# Editing a nanobody against a Bacteroidales N-acetyltransferase

The nanobody covers a patch of a Bacteroidales N-acetyltransferase where helices meet β-strands and the C-terminal tail. This surface mixes hydrophobic side chains, charged groups and exposed backbone.

Target sequence: MVIRRMIPADWEPMRQIYAHYIEHTTITFDVQVPDAEAYARKMQAICEEGIAWTCEDDGRVVGFCYAHRWKEKEAYAGTRETTVYVHPDEKGRGIGSRLMKQLITDAEAQGVHALIACITCPNTASEQLHEKLGFVPVSRFREVGQKFGTWLDVADYQLLLPVAAK

Starting nanobody: EVQLVESGGGTVQPGGSLRLSCEVSGTFSHIFLMGWDRQAPGKQRELVATIQGEFRKYYADSVKGRFAISRDKDKNTVYLEMNNLKPEDTAVYYCDVRFVRPGTIDRGRSWGQGTQVTVSS

Structure prediction before any mutation:
Amino acid sequence: MVIRRMIPADWEPMRQIYAHYIEHTTITFDVQVPDAEAYARKMQAICEEGIAWTCEDDGRVVGFCYAHRWKEKEAYAGTRETTVYVHPDEKGRGIGSRLMKQLITDAEAQGVHALIACITCPNTASEQLHEKLGFVPVSRFREVGQKFGTWLDVADYQLLLPVAAK
Amino acid sequence: EVQLVESGGGTVQPGGSLRLSCEVSGTFSHIFLMGWDRQAPGKQRELVATIQGEFRKYYADSVKGRFAISRDKDKNTVYLEMNNLKPEDTAVYYCDVRFVRPGTIDRGRSWGQGTQVTVSS
Repeated sequence: MVIRRMIPADWEPMRQIYAHYIEHTTITFDVQVPDAEAYARKMQAICEEGIAWTCEDDGRVVGFCYAHRWKEKEAYAGTRETTVYVHPDEKGRGIGSRLMKQLITDAEAQGVHALIACITCPNTASEQLHEKLGFVPVSRFREVGQKFGTWLDVADYQLLLPVAAK
Repeated sequence: EVQLVESGGGTVQPGGSLRLSCEVSGTFSHIFLMGWDRQAPGKQRELVATIQGEFRKYYADSVKGRFAISRDKDKNTVYLEMNNLKPEDTAVYYCDVRFVRPGTIDRGRSWGQGTQVTVSS
């Protein structure tokens, strides 16, 4: 099991993992699986921002994470939103934690100031993961999305990387 | 309400070692930062070391390579291993804990009563 920088060859396995979560869960608000070309364009832009990691096990992609610009206005440039997904058959092996630790270390080395995780509620596993990494809850948006006929909350979690000052 | 129980201070010769510990109990959702401050007589309190979550560590430049912070995953206890102690490390060391209050986004911060560390020949 290896954590390594993401490469374009990872994008189709990643899209298949993401498709599972689109179709069977509420943890993403995407409702249609993006086609391969649209997904590749999205991931190319994200990889150009410089924080994207893949977990590989026996030549298979078993998880991935990345960070991208939080918001477009220039004052937000030091803040990134994080995403982590683990292959559904590989959950419970600590893959999400290992990916996020690598992402956090990389973000700090690159001078990122803050990381934001947007978590659809309920998602106890994701909330616990982020708490163990030192994220703190900063907001709860009630009923901001609808999927499978159900209105859903989103909790935002924040990690400030200059930990000594805060 | 959060309670902090500090231990491990004392007097040692230069080059000696001590291990501080701080056990946290009480009411909180989770603790997102644990660490140690110190204050020498006549000086301002300064941050010594922190651990964010369960893994991300920071050290003041004056203690890098000599001090090691760690956290017990099963308990809310933080440790500071202090090696190669110098007279300038003499200070009261305070456990410094930041936590989230249950059922809210409010944050709390608490310091311990302090433990004396004295490095003298």

All structures and outcomes here are computed, and none is measured in a lab. Residues are numbered sequentially along each chain, without an antibody numbering scheme. Each round edits the template, meaning the best nanobody so far.

## Round 1: H30Y, F99Y, T104S

Problem: What happens when H30Y in CDR1 joins F99Y and T104S in CDR3?

Solution: The variant ranks far lower and is dropped. In the template, H30 packs against target E131 and hydrogen-bonds to the backbone of target F135, while binder F99 and T104 make little contact. The variant cannot be placed reliably, and no single edit can be blamed.

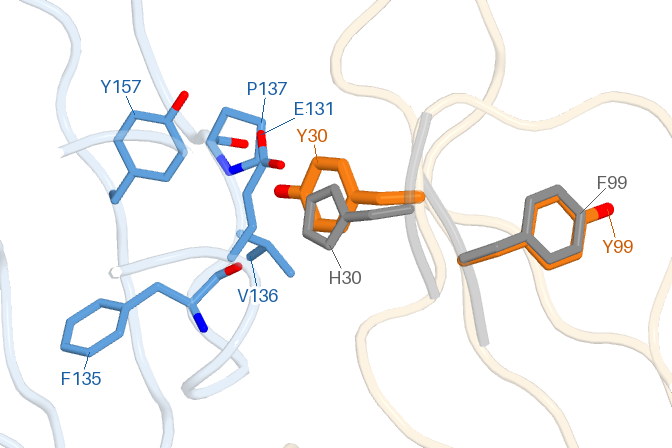
H30Y and F99Y are overlaid near target E131, F135, V136, P137 and Y157, with old side chains gray, new ones orange and target residues blue. In every panel, a dashed line is a polar contact in that particular model; some don't hold up in repeat predictions, and the text doesn't count them.

## Round 2: F55I, R98L, V100I

Problem: How does F55I in CDR2 fare with R98L and V100I in CDR3?

Solution: The calculation strongly disfavors them, so the template stays. Binder F55 rests on target K101, I104 and L133, R98 hydrogen-bonds to the backbone of target K166, and V100 covers target V136 and P137. With all these sites disturbed and no dependable pose, the effects cannot be separated.

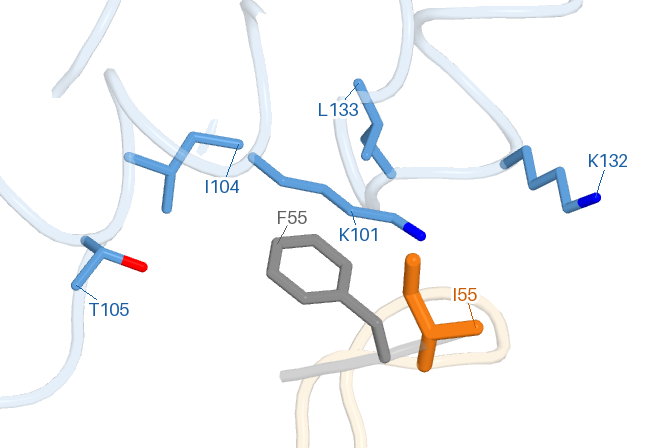
F55I is shown with target K101, I104, T105, K132 and L133.

## Round 3: G53V

Problem: What does giving CDR2's glycine a side chain, through G53V, do?

Solution: It is expected to hurt greatly and is discarded. Binder G53 skims target E131 through G134, at the end of a helix. The valine variant has no clear placement, perhaps because the gap is too tight or the loop needs glycine's backbone freedom.

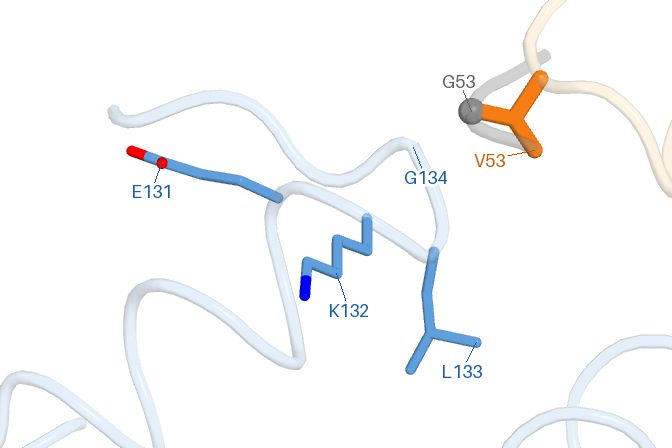
G53V appears beside target E131, K132, L133 and G134.

## Round 4: Q52E

Problem: How does Q52E, which turns a CDR2 amide into an acid, rank?

Solution: It is predicted to be harmless but no better, so Q52 stays. Glutamine contacts target L159 and V163 and hydrogen-bonds to the backbone of target L160. Of these, glutamate keeps only L159, adding a salt bridge to target K166. That lysine also meets binder L33 but lies near the like charge of binder R56, so gains and losses may cancel.

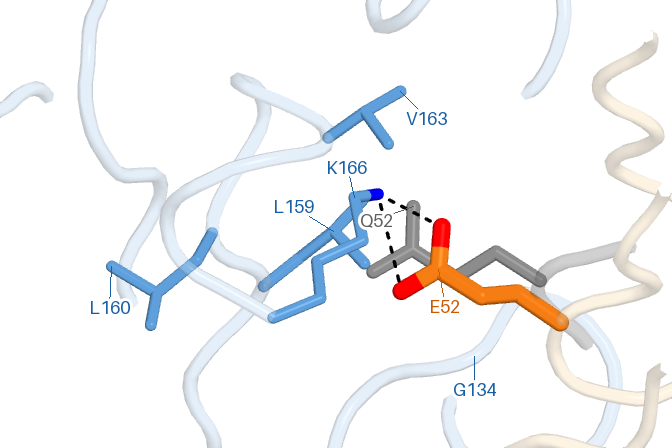
Q52E is shown with target G134, L159, L160, V163 and K166.

## Round 5: S29K

Problem: What comes of adding a positive charge to CDR1 with S29K?

Solution: The ranking is essentially unchanged, and the template keeps serine. Both side chains only graze target E131. An opposite charge nearby does not guarantee a salt bridge.

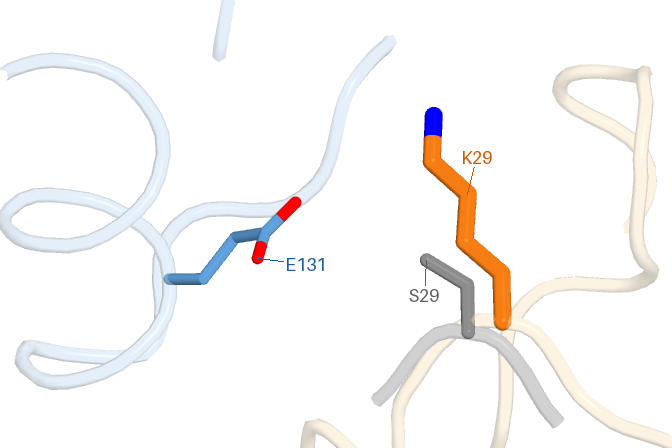
S29K appears beside target E131.

## Round 6: F55Y, I105V, R107V

Problem: How does F55Y in CDR2 combine with I105V and R107V in CDR3?

Solution: The set is predicted to be very harmful and is left behind, with no trustworthy pose. Tyrosine adds a hydroxyl to the ring that meets target I104 and L133. The valines shorten binder I105, which lies on target P137 and V138, and binder R107, which lies on target V136. Any of these could be responsible.

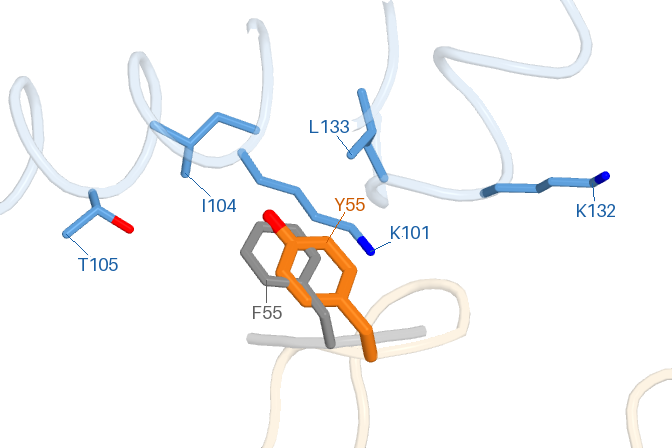
F55Y is drawn with target K101, I104, T105, K132 and L133.

## Round 7: G53T

Problem: What does the polar substitution G53T do in CDR2?

Solution: It ranks far lower, and glycine remains. The close approach to target E131 through G134 gives way to an uncertain placement. Threonine and valine are both β-branched, so their shared result suggests a problem of shape more than polarity.

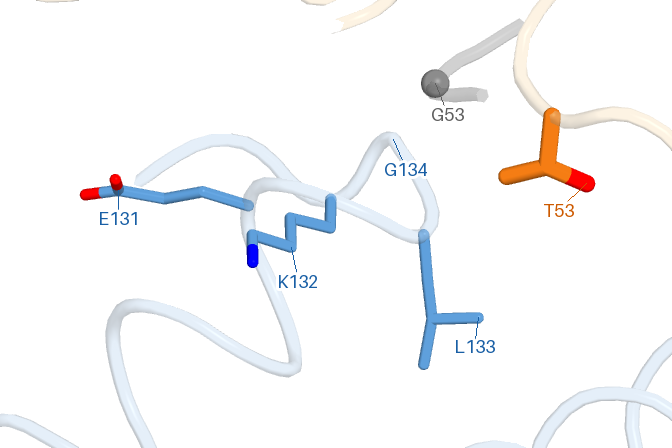
G53T is overlaid near target E131, K132, L133 and G134.

## Round 8: S29Y

Problem: How does CDR1 respond to an aromatic ring from S29Y?

Solution: The edit is heavily disfavored by the calculation and is not kept. Serine only brushes target E131, and the variant has no reliable pose, so contacts do not explain the drop. Since lysine is tolerated, rigid bulk may be the difficulty.

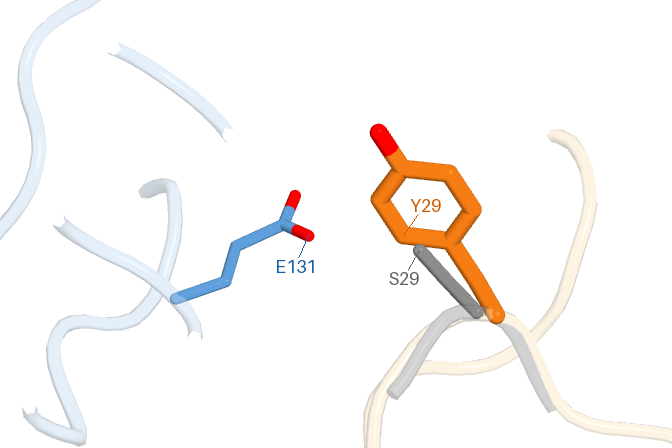
S29Y is overlaid near target E131.

## Round 9: Q52R

Problem: What follows when Q52R puts a positive charge in CDR2?

Solution: The design ranks far below the template, which stands. Glutamine's fit against target L159, L160 and V163 has no clear counterpart in the variant. Given that glutamate is tolerated, arginine may be too long, or repelled by target K166.

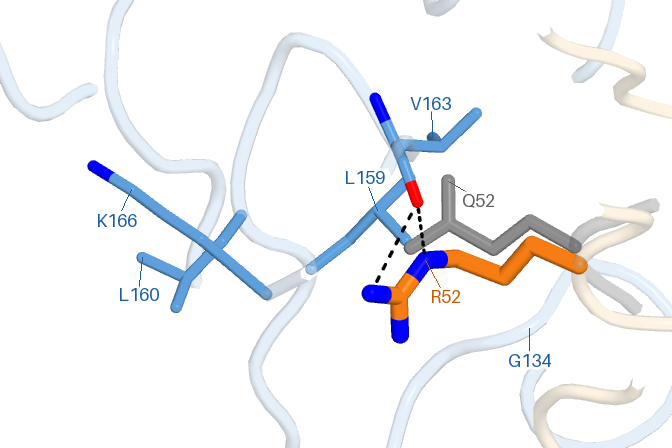
Q52R is shown with target G134, L159, L160, V163 and K166.

## Round 10: L33F, I105P, R107S

Problem: Where does L33F in CDR1, with I105P and R107S in CDR3, leave the design?

Solution: These edits are expected to hurt badly and are dropped. In the template, L33 hardly reaches target V163, while I105 and R107 cover target V136 through V138. Proline might distort CDR3, or phenylalanine crowd its neighbors, but without a settled pose the cause stays open.

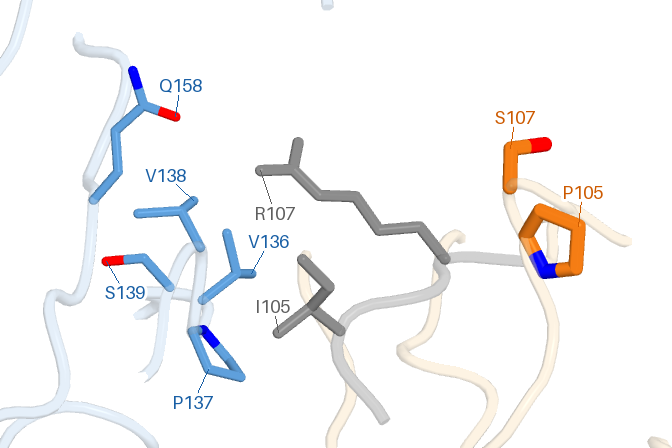
I105P and R107S are overlaid near target V136, P137, V138, S139 and Q158.

## Round 11: L33P, E54P, F55I

Problem: What is the effect of L33P in CDR1 plus E54P and F55I in CDR2?

Solution: The calculation strongly disfavors the trio, and the template is unchanged. Binder E54 shares a backbone hydrogen bond with target K132, which proline, rigid and lacking an amide hydrogen, could upset. The F55 ring also goes and CDR1 gains a proline, so the loss of a credible pose has several possible causes.

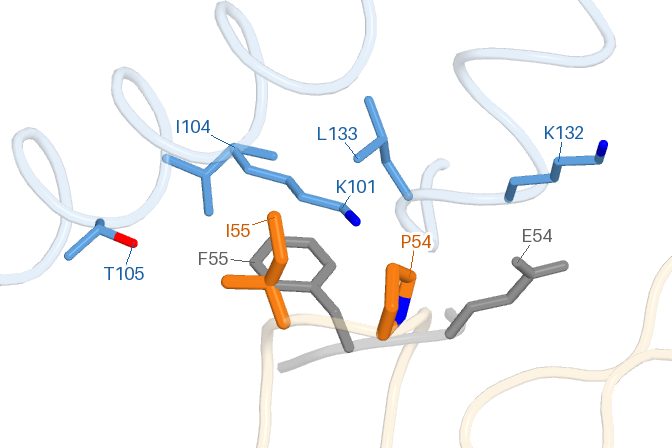
F55I and E54P are overlaid near target K101, I104, T105, K132 and L133.

## Round 12: R98Q

Problem: What does removing a CDR3 charge with R98Q do?

Solution: It is predicted to be very harmful, so R98 stays. Arginine hydrogen-bonds to the backbone of target K166, whereas the variant has no dependable placement. Glutamine may lack the reach or charge needed, as may the leucine of round 2.

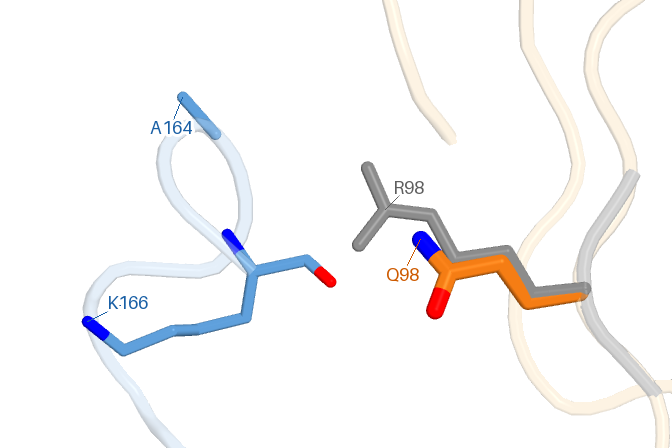
R98Q is overlaid near target A164 and K166.

## Round 13: R107Q

Problem: How does the same swap fare further along CDR3, as R107Q?

Solution: It ranks higher and enters the template. Arginine leans on target V136, while glutamine scarcely meets it, so contacts do not account for the gain. Possibly a neutral side chain is easier to accommodate beside this hydrophobic strand.

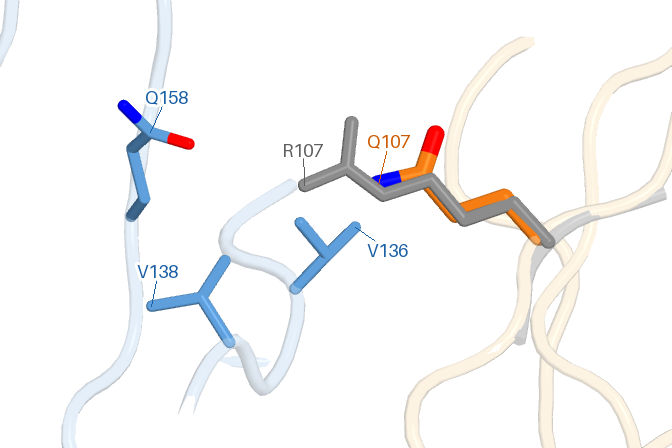
R107Q appears with target V136, V138 and Q158.

## Round 14: F55K

Problem: What happens when F55K trades a CDR2 ring for a flexible, charged chain?

Solution: The edit is expected to hurt severely and is discarded. Phenylalanine nestles among target K101, I104 and L133, and the lysine variant finds no convincing pose. This lone edit suggests a need for the nonpolar ring, consistent with the combinations containing F55I or F55Y.

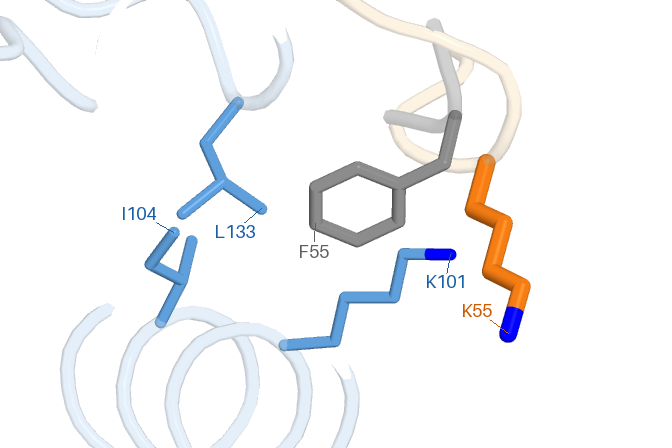
F55K is overlaid near target K101, I104 and L133.

## Round 15: H30Y

Problem: How does H30Y in CDR1 do by itself?

Solution: It is favored by the calculation and carried forward. In the current template, H30 only packs against target E131. Tyrosine keeps that contact, reaches target P137 and restores the hydrogen bond to the backbone of target F135, which may explain the gain. Round 1 includes this same edit, so a group's outcome need not apply to each member.

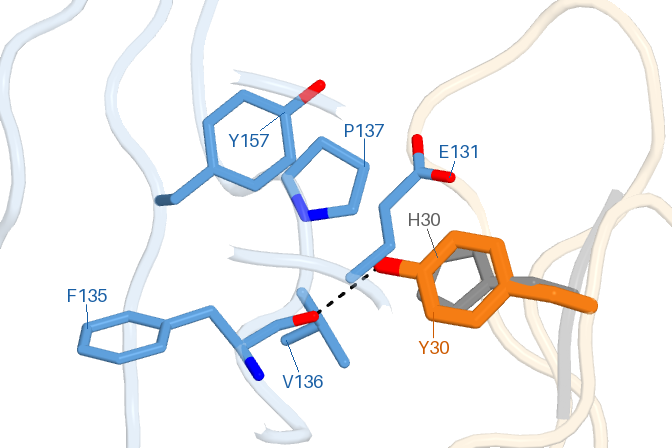
H30Y is shown with target E131, F135, V136, P137 and Y157.

## Round 16: S29K, R56L, I105L

Problem: What do S29K, R56L and I105L, one in each CDR, do together?

Solution: They are predicted to be helpful, and all join the template. Binder K29 forms a salt bridge with target E131, where serine has no steady contact. L56 gives up arginine's salt bridge to target E108 and its packing and hydrogen bond with target L161, but keeps target I104 and adds P162. Binder Y58 shifts from target V163 to P162, and L105 holds target P137 while exchanging V138 for S139.

Better hydrophobic packing may outweigh the lost polar contacts, but no edit earns the credit alone. S29K by itself makes no difference on the earlier template.

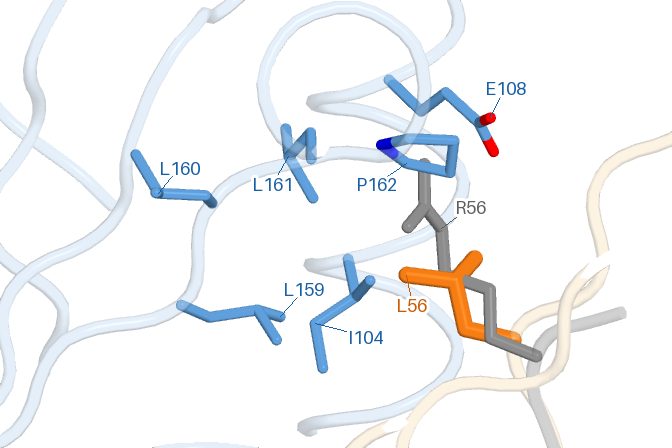
R56L is drawn with target I104, E108, L159, L160, L161 and P162.

## Round 17: Y30R, Y58E, V100F

Problem: How do Y30R in CDR1, Y58E in CDR2 and V100F in CDR3 fare?

Solution: They rank far lower and are not adopted. In the template, Y30 meets target E131 and F135, Y58 meets target P162 and K166, and V100 meets target V136 and P137. The variant is modelled on a different patch: R30 pairs with target E12 near the like-charged R15, E58 touches target P8, and F100 lies on target E12, P13 and Q16. The move suggests that the edits together spoil the original fit.

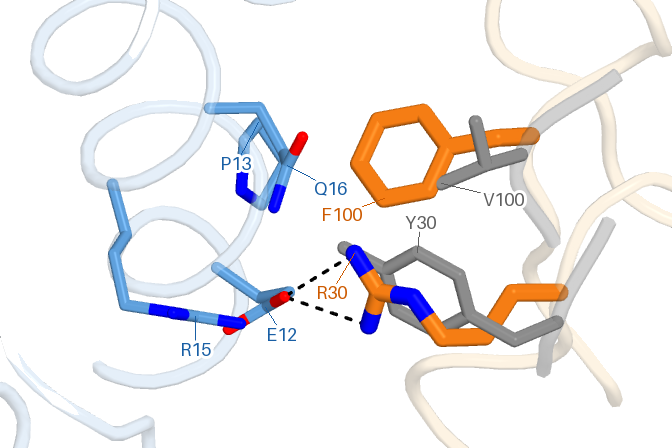
Y30R and V100F are shown in an overlay with target E12, P13, R15 and Q16.

## What this target wants from a binder

The best design comes from round 16 and carries S29K, H30Y, R56L, I105L and R107Q. It ranks far above the start, with moderate confidence in its predicted interface.

Final nanobody: EVQLVESGGGTVQPGGSLRLSCEVSGTFKYIFLMGWDRQAPGKQRELVATIQGEFLKYYADSVKGRFAISRDKDKNTVYLEMNNLKPEDTAVYYCDVRFVRPGTLDQGRSWGQGTQVTVSS

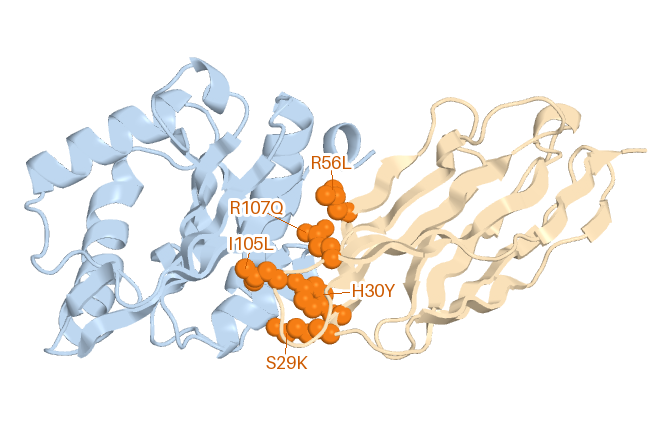
The whole final complex shows the target in pale blue, the binder in pale orange and side chains that differ from the start as orange spheres.

In CDR2, the predictions favor phenylalanine at 55 against the target's helices, glycine at 53, and an E54 backbone free to bond with target K132. Position 52 accepts glutamine or glutamate, while L56 and Y58 supply nonpolar and aromatic packing around target P162.

In CDR1, they favor tyrosine at 30 by target E131 and F135, with lysine at 29 as part of a helpful combination. In CDR3, the favored design lays aliphatic V100 and L105 around target P137, keeps arginine at 98 despite its lack of a steady final contact, and has glutamine at 107.

The predictions argue against β-branched residues at binder position 53, lysine at 55, arginine at 52, tyrosine at 29 and glutamine at 98. Edits disfavored only in groups, including the prolines, deserve caution, but their individual effects remain unknown.